# Designing a minibinder for a bacterial ASCH domain

A protein surface that mixes acidic, basic and nonpolar side chains poses a chemical problem: a binder must cover oily groups without burying polar ones unpaired. Here that surface belongs to a bacterial ASCH domain-containing protein, and the binder is a helical miniprotein of 84 residues. Nothing has been assayed; all structures and effects on binding are model predictions.

Target sequence: MVAYNFKPQFAGPVERGEKTQTIRRTGKRRHARPGDTLQLYTGMRTKSCRLLALVKCSNTWAIEIRPDGRVYLDGELLNDVDQVQQLVQDDGFGDIPEFLWFFCPASEHFKGVLIKWEALDDA

Starting binder: QKISDLEFDLLLLLRFFENIGNKSLAREVKKILKILKKGEDKESLEEIEEEIKEVERKTKSDSKYYKIVFKRVFEEVKKRKKKQ

Backbone model:
């Protein structure tokens, strides 16, 4: 199982099944792989810690986000702006500048993993 | 299949203006995209450059992301004008 924490602003969308993905920076910790069970929390390491959902990782991609609005998945440019907009909305942002402000705050390239999940079956 | 960098950046600007509800600037970007679809001859590229300058002037945004995209648009237009 792999656990991910979500800021309060994303907790509702995650719990309601509206947000089914997260983008995480590449780091020392191993990220989820397809087939992994994910524990999705808010308020981790606090007294208000709450499990939002228990889900199954369906897909992962290496992701690069550039401050000029270009997004690469597994090294391939998303060359359809509507696909970029859809990815931004799926990640819980209202528009592309908001998304870029979050991931590229110093005009740096962001490198990480896009992790997508699906609901567990009735099991 | 792959759209040009110039078309991509113009579509990105269009989406920016639509997201903030600036219908006037969105319409100006749509006009530029129509000119680009007709061709990339010298007259068309000069018209596009003139229109982009006006859109940039009217934007008056503190957002560095608008500035980054405008810079790329101007660079791409200049590159294409040299090929004429």
């Amino acid at each position: 199982m792999v656990a991910y924490n979500f800021k309060p602003q994303f907790a509702g969308p995650v719990e309601r099944g509206e947000k089914t993905q997260t983008i995480r920076r590449t780091g020392k910790r191993r990220h989820a792989r397809p087939g992994d069970t994910l524990q999705l929390y808010t308020g981790m390491r606090t007294k208000s810690c709450r499990l939002l959902a228990l889900v199954k990782c369906s897909n992962t991609w290496a992701i690069e986000i550039r401050p000029d609005g270009r997004v690469y998945l597994d090294g391939e440019l998303l060359n359809d702006v509507d696909q970029v907009q859809q990815l931004v909305q799926d990640d819980g942002f209202g528009d592309i500048p908001e998304f870029l402000w979050f991931f590229c705050p110093a005009s740096e390239h962001f490198k990480g993993v896009l992790i997508k999940w699906e609901a567990l079956d009735d099991a | 299949q792959k759209i040009s960098d110039l078309e991509f950046d113009l579509l990105l600007l269009l989406r920016f203006f639509e997201n903030i509800g600036n219908k006037s600037l969105a319409r100006e970007v749509k006009k530029i995209l129509k000119i680009l679809k007709k061709g990339e001859d010298k007259e068309s590229l000069e018209e596009i450059e003139e229109e982009i300058k006006e859109v940039e002037r009217k934007t008056k945004s503190d957002s560095k992301y608008y500035k980054i995209v405008f810079k790329r648009v101007f660079e791409e237009v200049k590159k294409r004008k040299k090929k004429q």

Every substitution is in the binder, and each variant is built on the best design so far, initially the starting sequence.

## I3M, I68V and R72E

These substitutions alter loop residue I3, trim I68 and reverse the charge of R72, the latter two in helix 4. The starting design has no reliable placement on the target, so their contacts are unknown. Predicted binding is roughly preserved. The variant cannot be placed either, and is set aside.

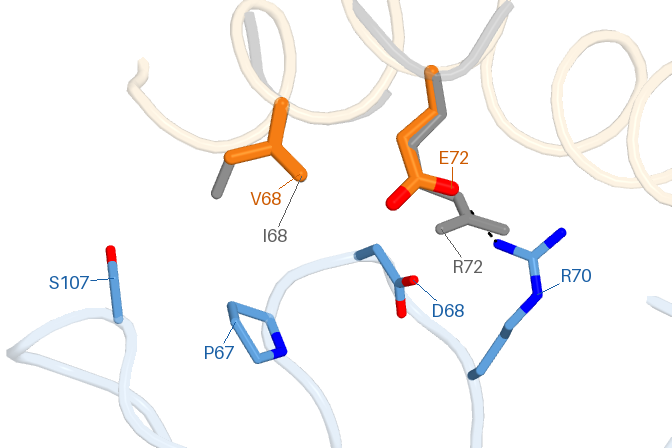
R72E and I68V near target P67, D68, R70 and S107, with old side chains gray, new ones orange and target residues blue. Each close-up shows one of several predicted models, with close polar atoms joined by dashes; the description keeps to bonds found in a majority of the models.

## I68A

Alanine removes most of the helix 4 isoleucine, whose partners remain undefined. The I68A mutant should bind about as well as the starting design, which stays. A68 makes no consistent contact with the target.

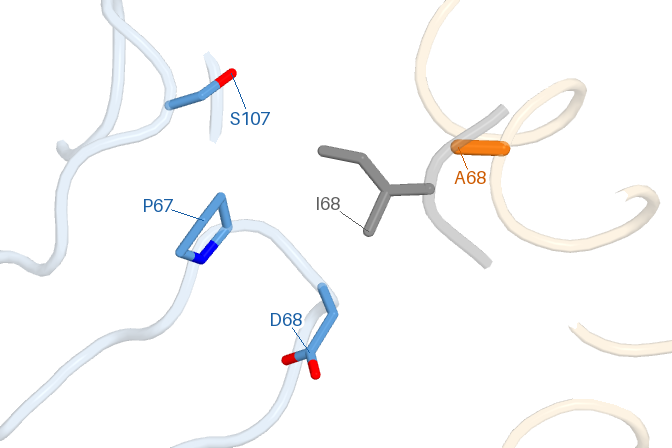
I68A near target P67, D68 and S107.

## L12G, Y65H and R72H

L12 in helix 1 loses its side chain, while Y65 and R72 in helix 4 become histidines; none has known partners. The prediction is a worse binder, and it is dropped. With no dependable pose, contacts cannot explain this, though glycine may destabilize helix 1.

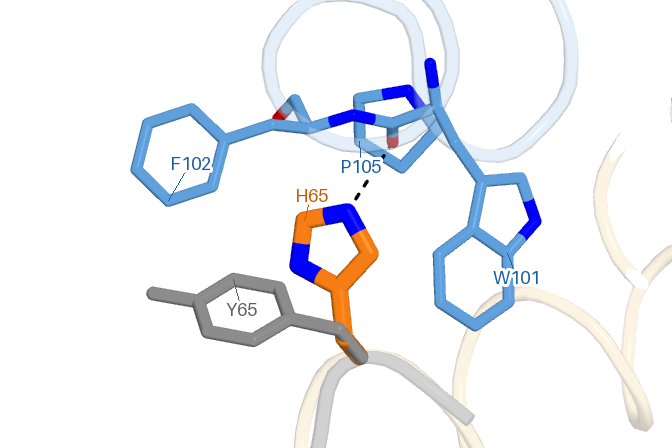
Y65H near target W101, F102 and P105, with the old binder superposed on the new pose.

## N19Q, S63Q and Y65H

N19 in helix 1 and S63 in the loop before helix 4 lengthen to glutamine, and Y65 becomes histidine, again without established contacts. The binder bearing these substitutions is predicted to stick better and becomes the best design so far.

A defined interface appears. Q19 hydrogen-bonds to target Q85 and the I96 backbone, and rests against D95. H65 nestles among target P67, L100, W101 and C104, hydrogen-bonding to the P67 and L100 backbones. Q63 only grazes target P97 and W101. Q19 and H65 plausibly anchor their helices, but credit cannot be divided, and Y65H also appeared in the weaker preceding variant.

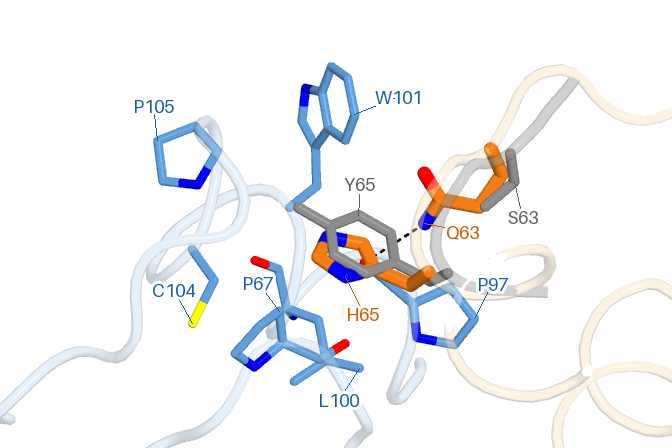
Y65H and S63Q near target P67, P97, L100, W101 and C104.

## D5Q, F8L and R72A

In helix 1, D5 forms a salt bridge with target R70, and F8 lies against target R70, N79 and V81. R72 pairs with target D68 but sits near the like-charged R70. The variant is expected to bind less strongly and is discarded.

Both salt bridges disappear: Q5 merely leans on target R70, and A72 hardly reaches D68 or R70. L8 meets target L77 instead of the ring's former partners, and binder L12 loses target I96. Poorer packing along helix 1 may be responsible, though no substitution is isolated.

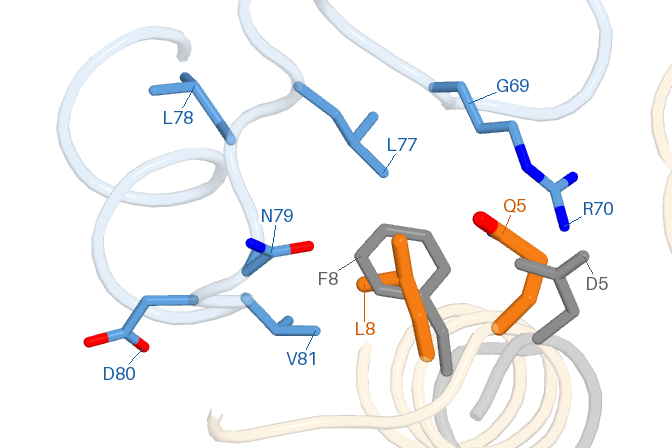
F8L and D5Q near target R70, L77, N79 and V81.

## L12V

L12 in helix 1 contacts the nonpolar target residues V81 and I96. With valine, predicted binding is diminished, so leucine stays. The variant has no settled pose. Valine is shorter and less suited to helices, and may fail to span the two partners.

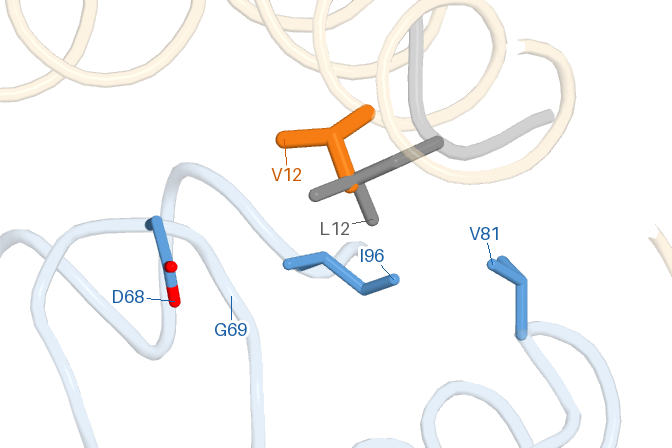
L12V near target V81 and I96.

## L11F, R15M and K64D

In helix 1, L11 brushes target V81, while R15 lies along target V81 and Q85 and forms a salt bridge with D82. K64 in helix 4 rests on target W101 and hydrogen-bonds to the P105 backbone. This mutant should bind far less avidly and is not kept. Its placement is uncertain. Methionine cannot pair with target D82, one possible cause among three changes.

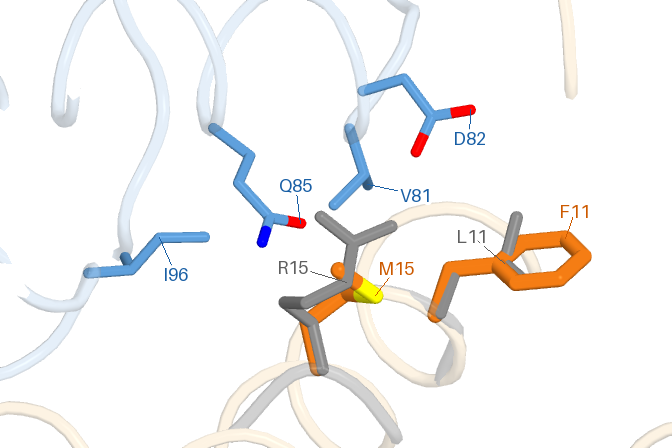
R15M and L11F near target V81, D82, Q85 and I96.

## L12Y

A large aromatic ring replaces the leucine touching target V81 and I96. The model gives a worse binder with no clear pose, and leucine is retained. Since both smaller and larger residues fare worse, position 12 probably needs a close fit.

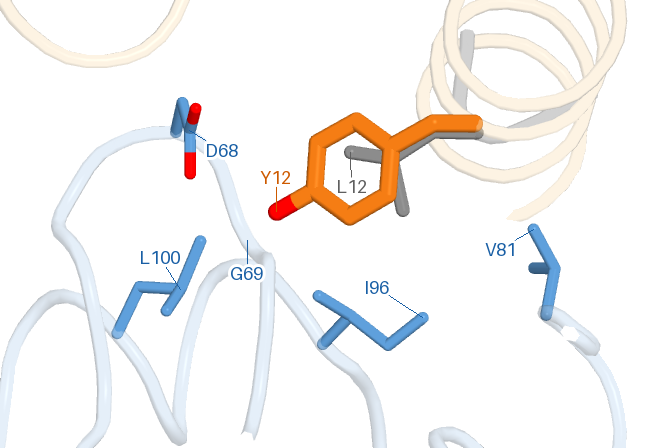
L12Y near target V81, I96 and L100.

## Y66E

Y66 in helix 4 only skims target P97. The binder bearing Y66E is predicted to stick about as well as the best design so far, which is unchanged. E66 finds no lasting partner, and binder H65 loses its hydrogen bond to the target L100 backbone. The tyrosine seems peripheral.

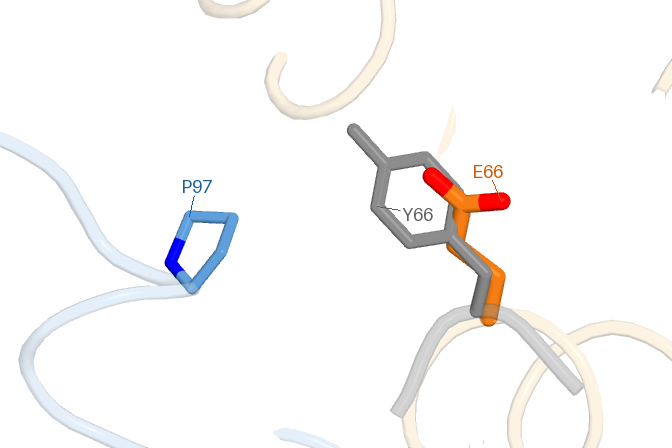
Y66E near target P97.

## Q1L, L11F and L12T

The terminal Q1 grazes target N79, L11 grazes target V81, and L12 sits against target V81 and I96. Computed binding is weaker, with no trustworthy pose, and the variant is dropped. Threonine is short and branched like valine, so it may share that defect, although the other substitutions could contribute.

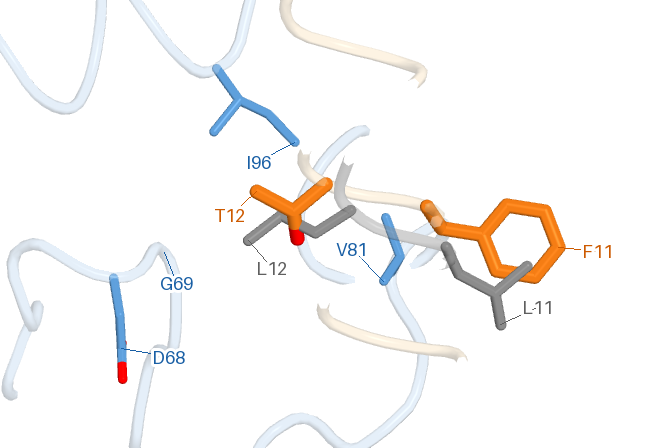
L12T and L11F near target V81 and I96.

## K64E

This reverses the charge of the lysine that contacts target W101 and the P105 backbone. Predicted binding is about preserved, and the substitution is not adopted. E64 rests against target S107 instead. The lysine's charge and contacts appear dispensable, suggesting that the earlier loss with K64D arose mainly in helix 1.

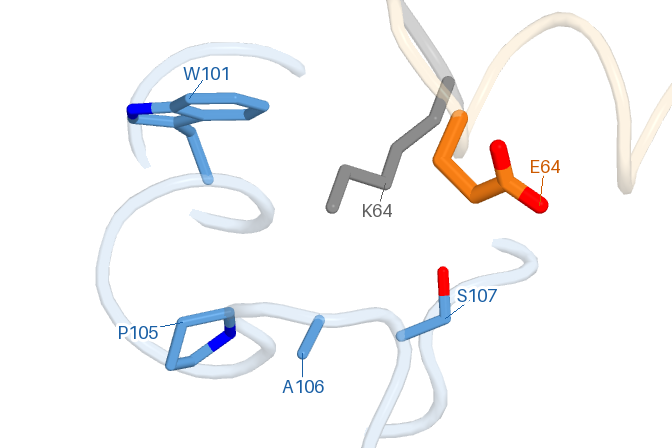
K64E near target W101, P105 and S107.

## Q1S, R15W and F16W

Q1 is at the fringe, by target N79. R15 pairs with target D82, and its helix 1 neighbor F16 covers target I96 and P97. The mutant should bind far less avidly and is rejected. No reliable pose remains; adjacent tryptophans may crowd the interface while leaving target D82 unpaired.

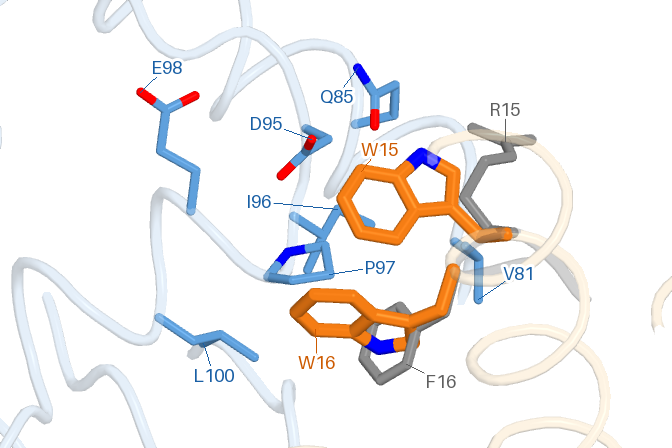
R15W and F16W near target Q85, I96 and P97, with the variant superposed on the earlier pose.

## R15Y, I68K and V69D

R15 supplies the salt bridge to target D82. In helix 4, I68 touches target P67 and D68, and V69 touches target D68. The prediction is a far worse binder, which is discarded. It cannot be placed confidently. Besides losing the arginine, it may put an aspartate beside target D68, where like charges would repel.

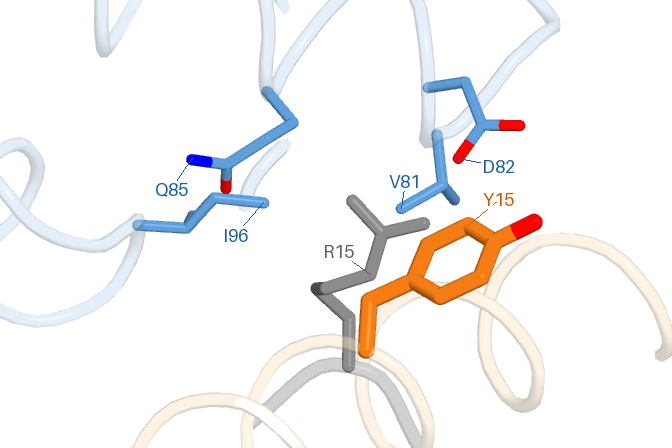
R15Y near target V81, D82, Q85 and I96, with the variant overlaid on the earlier pose.

## D5N, F8M and Q19N

Along helix 1, D5 pairs with target R70, F8 covers target R70, N79 and V81, and Q19 hydrogen-bonds to target Q85 and the I96 backbone. This binder is expected to stick far worse and is not kept. Its pose is unresolved. Asparagine may be too short for the bonds made at position 19, and methionine lacks the flat face of F8, but these effects cannot be separated.

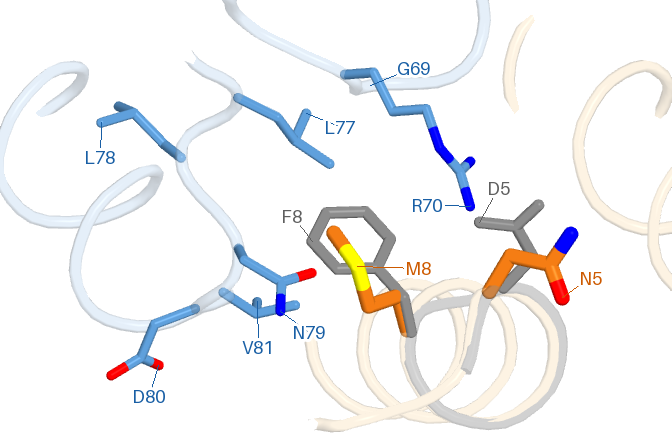
F8M and D5N near target R70, N79 and V81, with the variant overlaid on the earlier pose.

## K2Y, R15L and F16L

Loop residue K2 lightly touches target N79, R15 pairs with target D82, and F16 rests on target I96 and P97. The variant is predicted to bind less strongly, lacks a firm pose and is dropped. Every replacement of R15 has accompanied a loss, which points to its salt bridge, though it never changes alone.

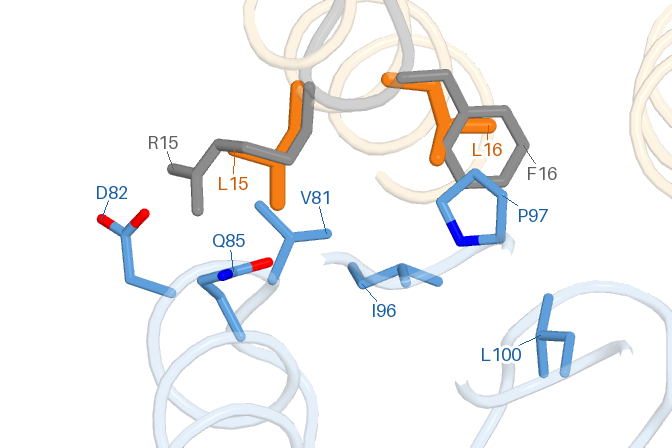
R15L and F16L near target D82, Q85, I96 and P97.

## F16M, K64P and R72S

F16 lies on target I96 and P97, K64 contacts target W101 and the P105 backbone, and R72 sits between the opposite charges of target D68 and R70. Predicted binding is greatly enhanced, making this the best design so far.

M16 keeps both nonpolar partners, P64 rests on target W101, and S72 just reaches target R70. Binder D5 gains a backbone hydrogen bond with target R70, and H65 gains one to the target C104 backbone. Flexible methionine may fit more comfortably, and proline may stiffen the start of helix 4. Serine could relieve repulsion from target R70, although R72A also removed that charge in a weaker variant. The gain belongs to the combination.

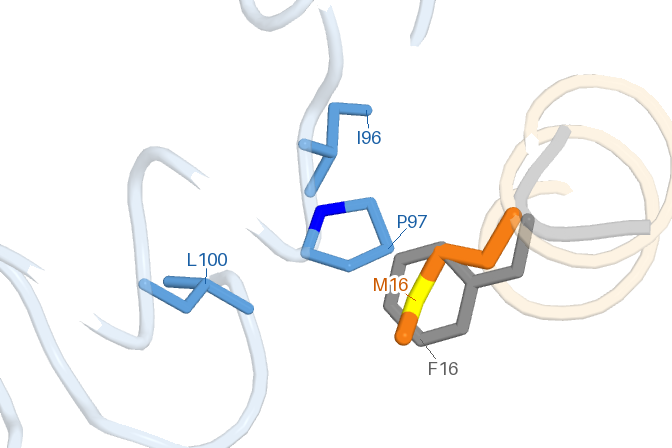
F16M near target I96, P97 and L100.

## I3Q

I3, in the loop before helix 1, hydrogen-bonds to target N79 through its backbone. The I3Q mutant should bind more avidly and becomes the best design so far.

Q3 retains backbone bonding with target N79, packs against and hydrogen-bonds to D80, and bonds to the V81 backbone. Binder F8 now also contacts target D80 and V84, and L11 settles onto target V81 as R15 leaves it. The amide probably satisfies polar groups that isoleucine cannot, helping to seat this end of the helix.

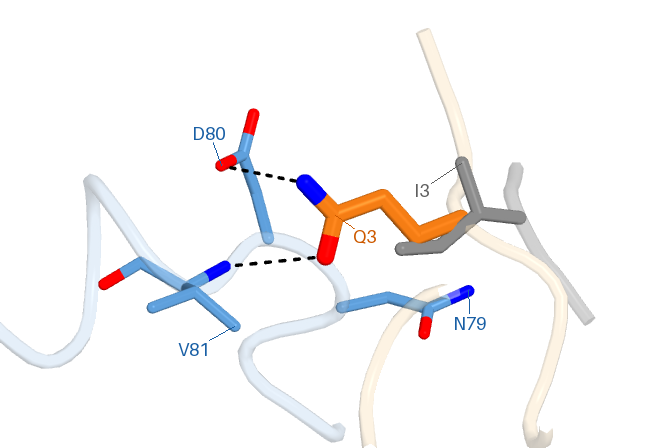
I3Q near target N79, D80 and V81.

## D5L

D5 holds target R70 through a salt bridge and a backbone hydrogen bond. The model shows essentially no change in binding, and aspartate stays. L5 only brushes target R70, L77 and N79, while binder S72 gains a hydrogen bond to R70. That bond may compensate, or the salt bridge may contribute little.

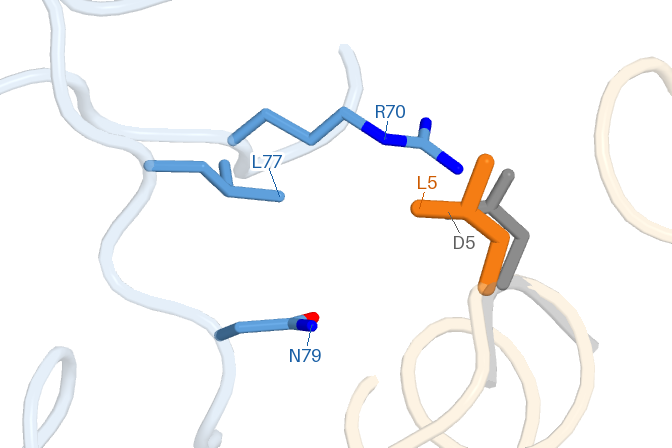
D5L near target R70, L77 and N79.

## The resulting design

The best design overall carries I3Q, F16M, N19Q, S63Q, K64P, Y65H and R72S. It has a confidently modelled interface and is predicted to bind far better than the start.

Final binder: QKQSDLEFDLLLLLRMFEQIGNKSLAREVKKILKILKKGEDKESLEEIEEEIKEVERKTKSDQPHYKIVFKSVFEEVKKRKKKQ

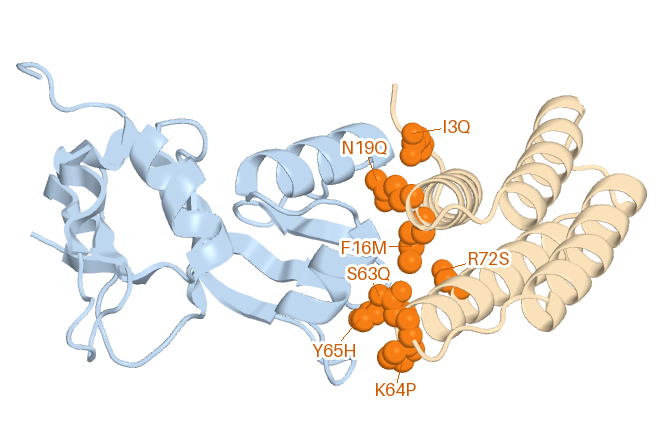
The final complex, with the target pale blue, the binder pale orange and side chains that differ from the start as orange spheres.

## What this target wants from a binder

The predictions favor a nonpolar stripe on helix 1: aromatic F8 over target G69, R70 and the N79–V84 region, L11 on V81, L12 on I96, and M16 on I96 and P97. Polar side chains border it, with Q3 bonding to target N79–V81, R15 pairing with D82, and Q19 reaching Q85 and the I96 backbone. Binder D5 and D9 pair with target R70, though D5 appears replaceable.

In helix 4, the favored design sets H65 among target P67, L100, W101 and C104, where its ring both packs and hydrogen-bonds. Binder Q63 and P64 lie against target W101, and position 72 is small and uncharged. Position 66 tolerates glutamate.

The clearest single-residue lessons are glutamine at 3 and leucine, rather than valine or tyrosine, at 12. Combined substitutions argue more tentatively against losing R15 or the F8 ring, shortening Q19, adding bulk at 11 or 16, or placing an acid at 69 beside target D68.